# Substitutions in a minibinder against an Aestuariibaculum DUF4296 protein

The target is a DUF4296 domain-containing protein from Aestuariibaculum.

Target sequence: MLKQFITYFFIILVATSCGNLSGPKKPENLIPKDKMVEVLIDARLVGSVNGTNKRLLEDKGYDLKNYVFEKHGIDSLQFAESNDYYTYHIKQYQEIFDKAIDSLEHLKNQLEIQKKKLDKERRQKELDSIKKIEKLKDSLLQLDKKKLDILEEDKEEGKLSRPLLEKDTLPQ

Starting binder sequence: SEAEALADEAAAYLKQGTDDSYRKAKKTLERLIKVVKETGELDDEMRLKILFADWIIAFYLGN

A model of the two together, with the target as the first chain:
């Protein structure tokens, strides 16, 4: 008998808790799940802006929070009430976040590919600059070699006059 | 539990919607994470509550 009362109390408590744990009443202007995903993606990107870049944008008059709300045609109260509703609906909430995370991972991968392409192009420019320097260095070495050959030629002819090395820098 | 109480406190601060309440939510979230690490009380619901709080705090305050 006492065990049955404890069992019924626990069942009633669980049932009541499920109803009460449903949380707040559904807002009339609830942000739909698919739109909520897009809002959360943009919110994450805004939240990831470092302090220096955030100050530069804000000094130019950009309001990053307001940008997200205007883009999606929502306001801050609607966002807060929608968030409050979804936090009490774990299956919908998990679906929203899984989709947002998947989209951000895809964006990250695209940006990593683009970064690798830009780094490859930068390295190619550096290699091209090094090759130009090596080519110039080789040209200067050939010039020095030619000056030495002329000095040796004058010496063999028995000349006592000073050679004009600058005239012989390039045969062009 | 202490983790559930801290999660409810963080959610209450997020509902207030002021810069001061977001700063308080951040401090509460830091305490929650510490408690969860100490107790191991990290089910799917608690993970989602922590993820959401971190997401919203970063949106309003930045990282």
């Amino acid at each position: 008998m006492l065990k049955q009362f404890i069992t019924y109390f626990f069942i009633i408590l669980v049932a009541t808790s499920c109803g009460n744990l449903s949380g707040p009443k559904k807002p009339e202007n609830l942000i739909p799940k698919d739109k909520m995903v897009e809002v959360l993606i943009d919110a994450r990107l805004v939240g990831s802006v470092n302090g220096t870049n955030k100050r530069l944008l804000e000094d130019k008059g950009y309001d990053l929070k307001n940008y997200v709300f205007e883009k999606h045609g929502i306001d801050s109260l609607q966002f807060a009430e929608s968030n409050d509703y979804y936090t009490y609906h774990i299956k919908q909430y998990q679906e929203i976040f899984d989709k947002a995370i998947d989209s951000l991972e895809h964006l990250k991968n695209q940006l990593e590919i683009q970064k690798k392409k830009l780094d490859k192009e930068r390295r190619q420019k550096e290699l091209d600059s090094i090759k130009k320097i090596e080519k110039l260095k080789d040209s200067l070495l050939q010039l020095d070699k030619k000056k030495l050959d002329i000095l040796e030629e004058d010496k063999e002819e028995g000349k006592l006059s000073r050679p004009l090395l600058e005239k012989d820098t390039l045969p062009q | 539990s202490e983790a559930e109480a801290l999660a409810d406190e963080a959610a209450a601060y997020l509902k207030q919607g002021t810069d001061d309440s977001y700063r308080k939510a951040k401090k509460t979230l830091e305490r929650l994470i510490k408690v969860v690490k100490e107790t191991g009380e990290l089910d799917d619901e608690m993970r989602l509550k922590i993820l959401f709080a971190d997401w919203i705090i970063a949106f309003y305050l930045g990282n």

All structures and effects of substitutions described here are computed predictions, not measurements.

## 1. D54L/F59Y

Adding D54L/F59Y to the binder is predicted to make binding far weaker. In the starting baseline, D54 on binder helix 3 forms a salt bridge with target R44, and binder F59 sits among target A43, V46, K65, V68, F69 and F79. The variant cannot be placed reliably. Removing the charge, pushing a hydroxyl into a mostly nonpolar pocket, or both could be responsible.

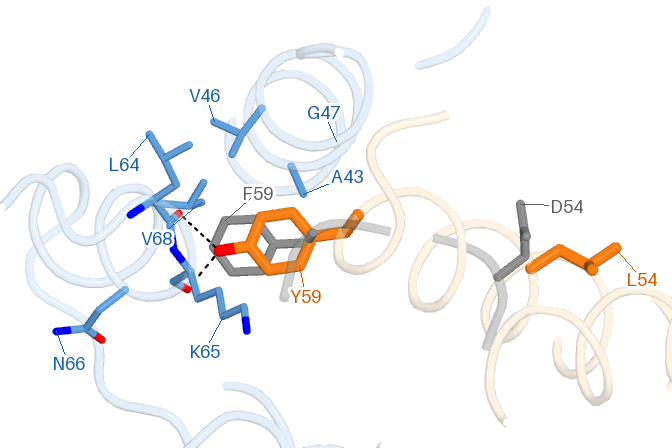
D54L/F59Y near target A43, V46, K65 and V68, with old side chains gray, new ones orange and target residues blue. Dashes in these pictures mark polar contacts in a single prediction; the description keeps to bonds found in a majority of the models.

## 2. K15H

With K15H present, the binder's hold on the target is expected to loosen. K15, on binder helix 1, lies against target D84 and forms a salt bridge with it. Histidine is shorter and usually neutral, so it may pair less well, but the variant's position is too uncertain to tell.

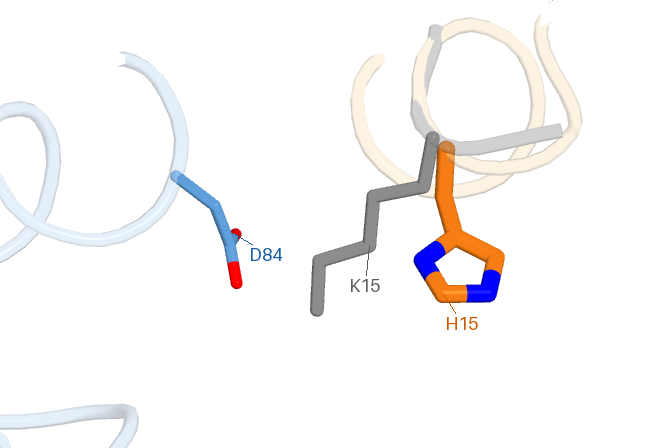
K15H beside target D84, with the variant laid onto the earlier design's pose.

## 3. F52E

Predicted binding for F52E is better than that of the baseline. The binder's phenylalanine rests against target N83, T87, Y93 and F97; glutamate keeps the Y93 contact and hydrogen-bonds to N83, suggesting that this partly polar patch suits a polar partner. Binder R47 also gains a salt bridge with target D98, and binder L51 reaches target I101, while binder K15 and F59 lose their packing against target D84 and F79, respectively. F52E joins the baseline.

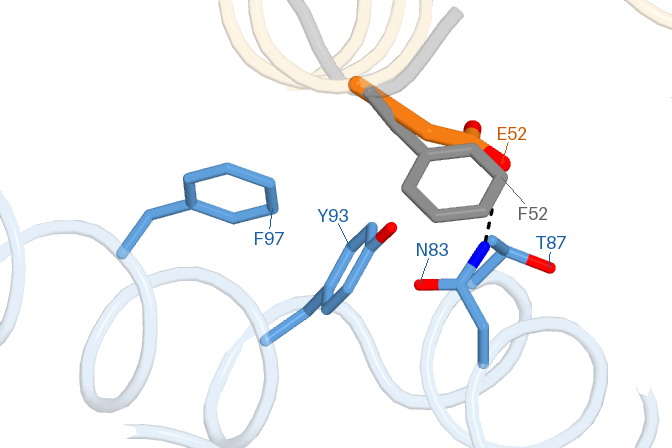
F52E with target N83, T87, Y93 and F97.

## 4. L51I

Adding L51I is predicted to weaken binding. Binder L51 spans target F97 and I101, whereas isoleucine here touches only F97. Both side chains are nonpolar, but isoleucine branches closer to the backbone, which may limit its reach in this background. The baseline keeps leucine.

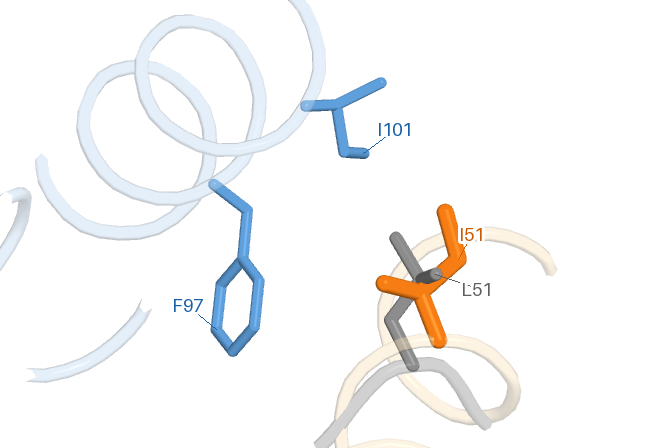
L51I beside target F97 and I101.

## 5. L48A

With L48A in place, the binder's modelled hold loosens. Binder L48 nestles among target I90, Y93, Q94 and F97, while alanine only grazes I90 and F97. A methyl group probably covers too little of this largely nonpolar surface, and the substitution is dropped.

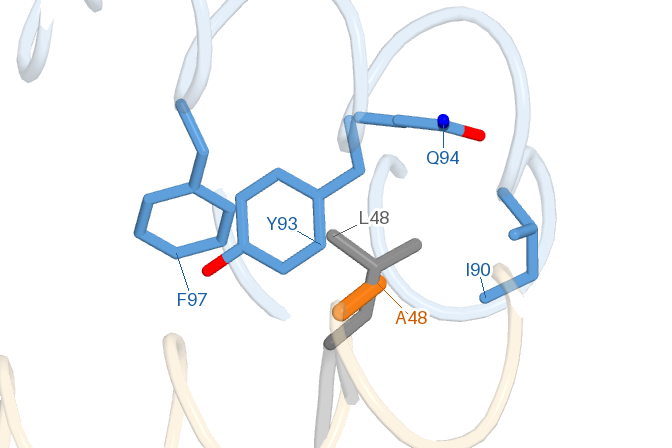
L48A with target I90, Y93, Q94 and F97.

## 6. F59L

Predicted affinity with F59L is far below the baseline's. Leucine keeps the binder's contacts with target A43, V68 and F69 and adds F79, but gives up V46 and K65. The binder shifts, bringing its N63 against target G47 and its W55 away from target I101. The pocket appears to need the breadth of a phenyl ring as well as its hydrophobicity.

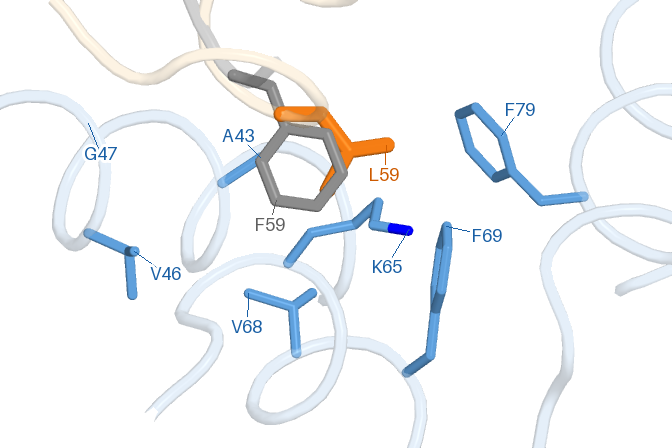
F59L among target A43, V46, K65, V68, F69 and F79.

## 7. T28V/E52R

Adding T28V/E52R is predicted to make binding tighter. Binder R52 stays against target Y93 and trades glutamate's hydrogen bond to N83 for a salt bridge with D84 and a hydrogen bond to T87. Target F79 now meets binder F59 instead of I56.

Position 28, on binder helix 2, has no lasting target contact before or after. Arginine's length and positive charge are therefore the likelier explanation, although neither substitution is tested alone. Both enter the baseline.

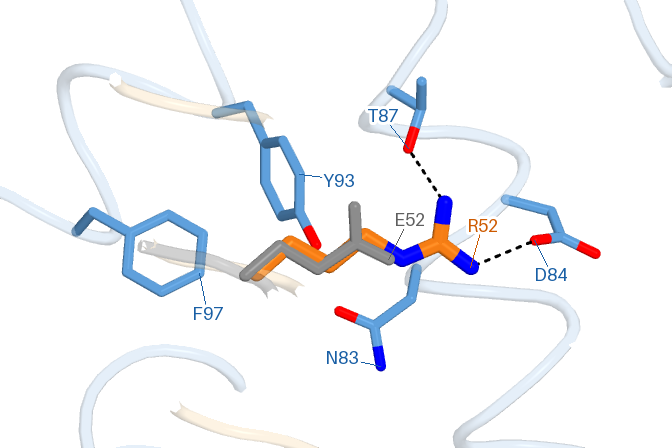
E52R with target N83, D84, T87, Y93 and F97.

## 8. A58T/F59Q

With A58T/F59Q present, the binder's grip is expected to loosen. Binder A58 only brushes target R44 and G47; threonine settles against both and hydrogen-bonds to R44. Binder Q59, however, retains only target A43 from the phenylalanine's pocket, and binder R52 loses its packing against target Y93. Poor filling of the pocket by a polar amide plausibly outweighs anything threonine adds.

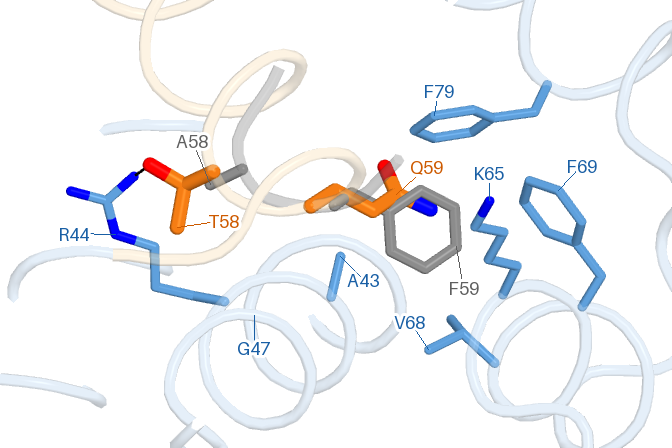
A58T/F59Q near target A43, R44, G47, V68, F69 and F79.

## 9. L48Y/D54Q

Computed binding for L48Y/D54Q is much worse than for the baseline. Binder Y48 keeps target I90, Q94 and F97, leaves Y93 and hydrogen-bonds to D98, which loses its salt bridge with binder R47. The neutral binder Q54 no longer holds target R44.

Binder R52 and W55 pick up target F97 and A100, respectively, while binder L51 loses target I101. The broken salt bridges may dominate, but each substitution's share is unknown.

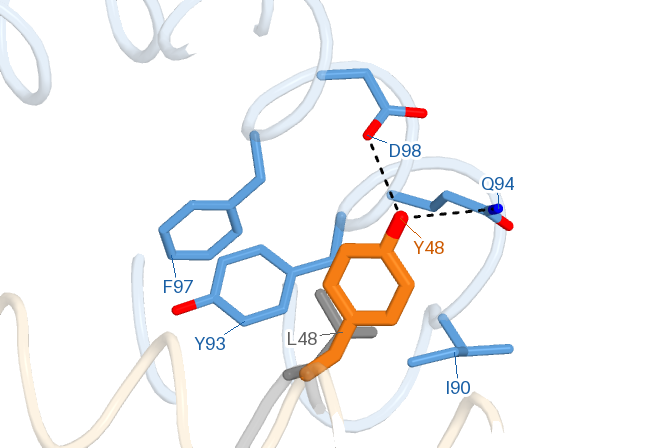
L48Y with target I90, Y93, Q94, F97 and D98.

## 10. L51F

Adding L51F is predicted to weaken binding sharply. Where the binder's leucine touches target F97 and I101, phenylalanine keeps only I101. Binder R52 gains contact with target F97 and a hydrogen bond to Y93, and binder W55 reaches target A100. The ring may be too bulky here, though the contacts do not explain so large a drop.

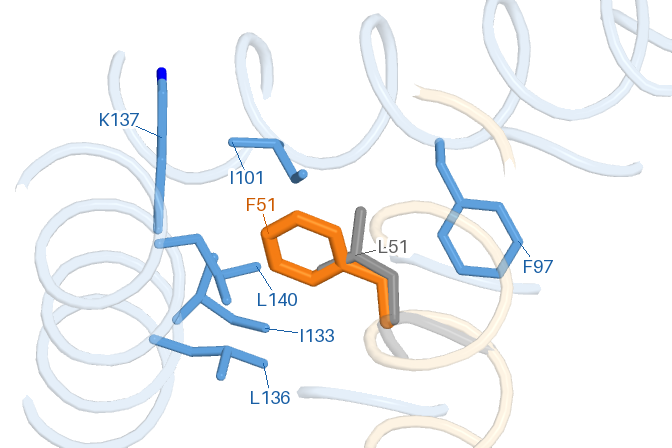
L51F near target F97, I101, I133, L136, K137 and L140, with the old binder laid onto the new pose.

## 11. G62I

With G62I present, the binder's predicted hold stays about the same. This loop glycine skims target G47 and K54, whereas isoleucine lies against target R55 and E58. Binder A58 gains packing against target G47 and a backbone hydrogen bond to K54, but binder N63 loses its backbone hydrogen bond with target G47. The changes may cancel, and the baseline keeps glycine.

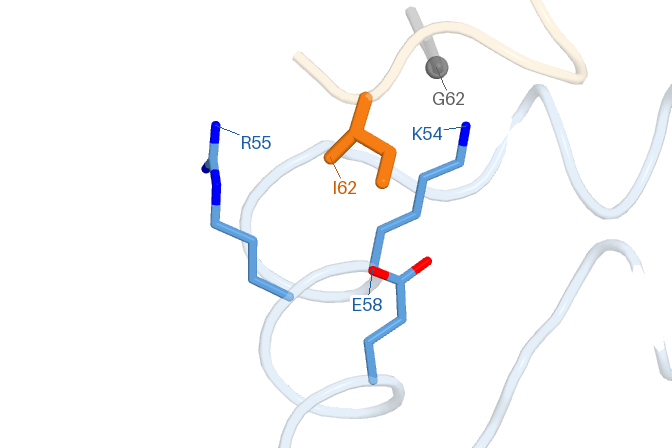
G62I near target K54, R55 and E58, with the old binder laid onto the new pose.

## 12. L48F/L61R

Predicted binding for L48F/L61R falls short of the baseline's. Binder F48 touches the same target residues as leucine, and binder R61 keeps the backbone hydrogen bond to target K54.

Elsewhere, binder R47 and R52 lose their salt bridges with target D98 and D84, and binder E45 leaves target I90. Binder K15 takes over the D84 bridge, and R52 gains a hydrogen bond to target Y93 and contact with F97, apparently without making up the difference.

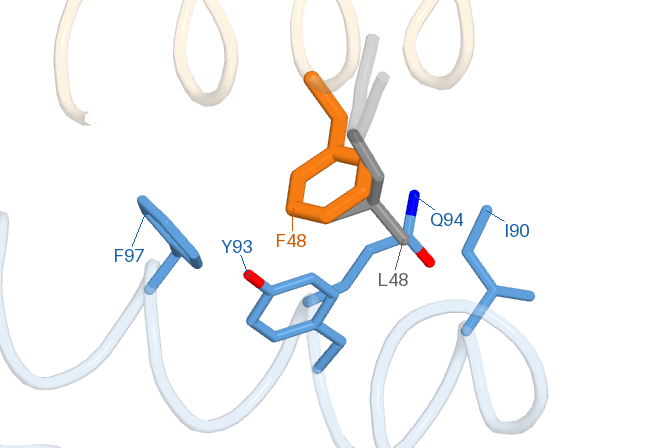
L48F with target I90, Y93, Q94 and F97.

## 13. R52H/D54L

Adding R52H/D54L is expected to make binding far weaker. Binder H52 fits against target N83, T87, Y93 and F97 and hydrogen-bonds to Y93, but lacks arginine's salt bridge with D84. Binder L54 gives up the bridge with target R44. Binder I56 regains target F79 as binder L51 loses target I101. Added packing seems a poor exchange for the charge pairs, though either substitution could drive the loss.

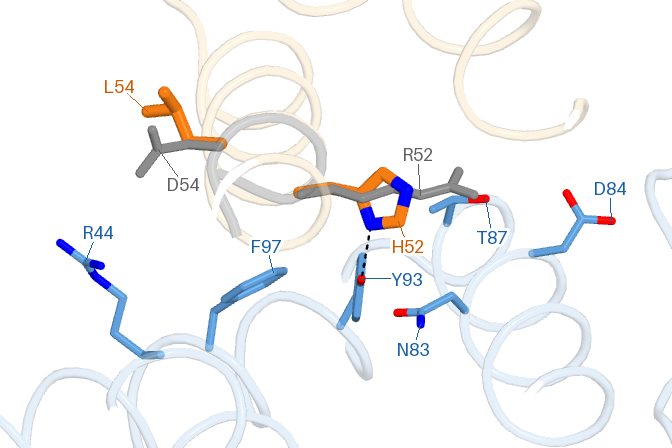
R52H/D54L with target R44, N83, D84, T87, Y93 and F97.

## 14. E45V/W55N

With E45V/W55N present, the modelled hold loosens greatly. In the baseline, binder E45 touches target I90, while binder W55 lies among target L40, R44, F97, I101 and L104 and hydrogen-bonds to the L40 backbone. No dependable arrangement emerges for the variant. Asparagine cannot fill the space of an indole ring, making W55N the likelier cause, but it is not tested separately.

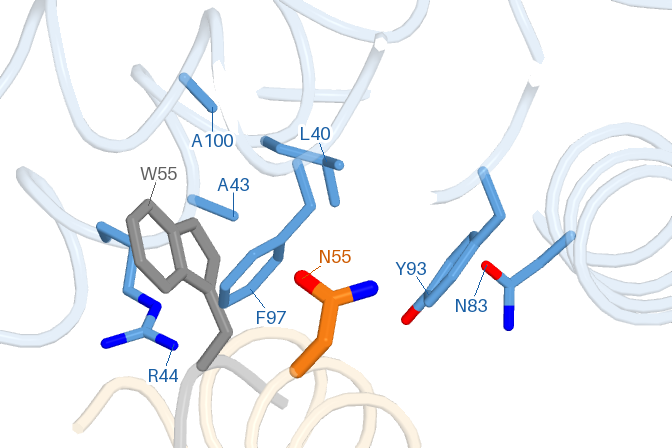
W55N near target L40, A43, R44, F97 and A100.

## 15. L51I/I56L

Predicted binding for L51I/I56L is better than that of the baseline. Binder I56 has no consistent target contact, but leucine reaches target F79, and binder I51 this time keeps both target F97 and I101. Binder K15 gains a salt bridge with target D84, and binder R52 moves its hydrogen bond from target T87 to Y93 while resting against T87.

Since L51I alone loses ground in step 4, I56L may supply the gain, but the baseline has also changed since then. Both substitutions are carried forward.

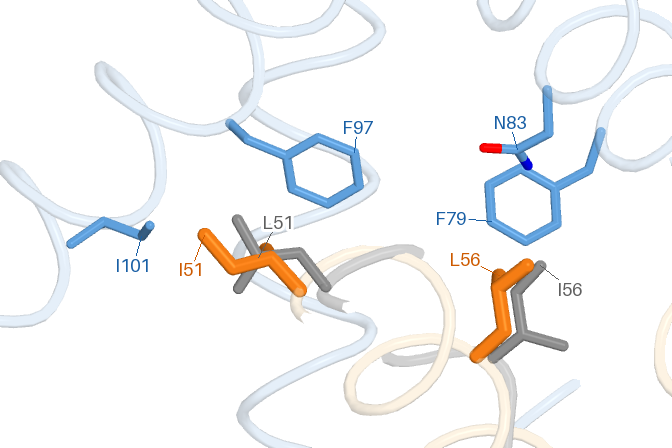
L51I/I56L with target F79, N83, F97 and I101.

## 16. I51W/R52I

Adding I51W/R52I is predicted to make binding much weaker. Binder W51 still touches target F97 and I101. Binder I52 keeps target Y93 and F97 but loses T87, the D84 salt bridge and the Y93 hydrogen bond. Binder R47 and D54 also lose their bridges with target D98 and R44, and binder F59 leaves target F79. Extra bulk and lost charge may together unsettle helix 3, and the baseline stands.

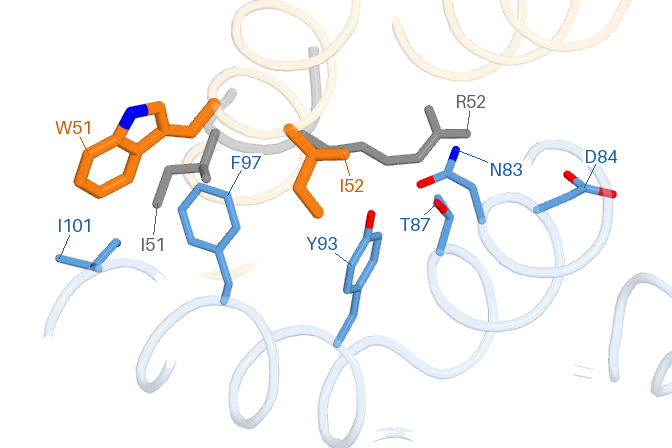
I51W/R52I with target D84, T87, Y93, F97 and I101.

## Final design

The best design is the baseline from step 15. It differs from the start by T28V/L51I/F52R/I56L and is predicted to bind far better, with a confidently modelled interface.

Final binder sequence: SEAEALADEAAAYLKQGTDDSYRKAKKVLERLIKVVKETGELDDEMRLKIIRADWLIAFYLGN

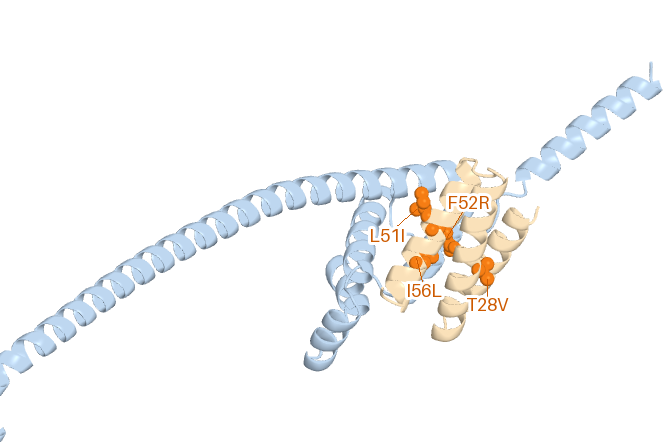
The whole final complex, with the target pale blue, the binder pale orange and side chains that differ from the start as orange spheres.

## What the target wants from a binder

The predictions favor a nonpolar face on binder helix 3. W55 lies between target L40, F97 and I101, and F59 fills the pocket around target A43, V68 and F69. Medium aliphatic side chains suit the surrounding binder positions: leucine at 48 against target I90 and Y93, leucine or isoleucine at 51 provided it spans target F97 and I101, and leucine at 56, tested only alongside I51, against target F79.

They also favor complementary charges around that face, with binder D54 facing target R44, binder R47 facing target D98, and binder R52 and K15 facing target D84. Position 52 does best with a long, charged side chain that can also hydrogen-bond, while extra packing at loop position 62 brings no clear gain.

Single substitutions argue against alanine at binder position 48, phenylalanine at 51, leucine at 59 and histidine at 15. Paired substitutions suggest, less directly, avoiding aromatic rings at 48, tryptophan at 51, polar groups at 59, and the loss of R52, D54 or W55.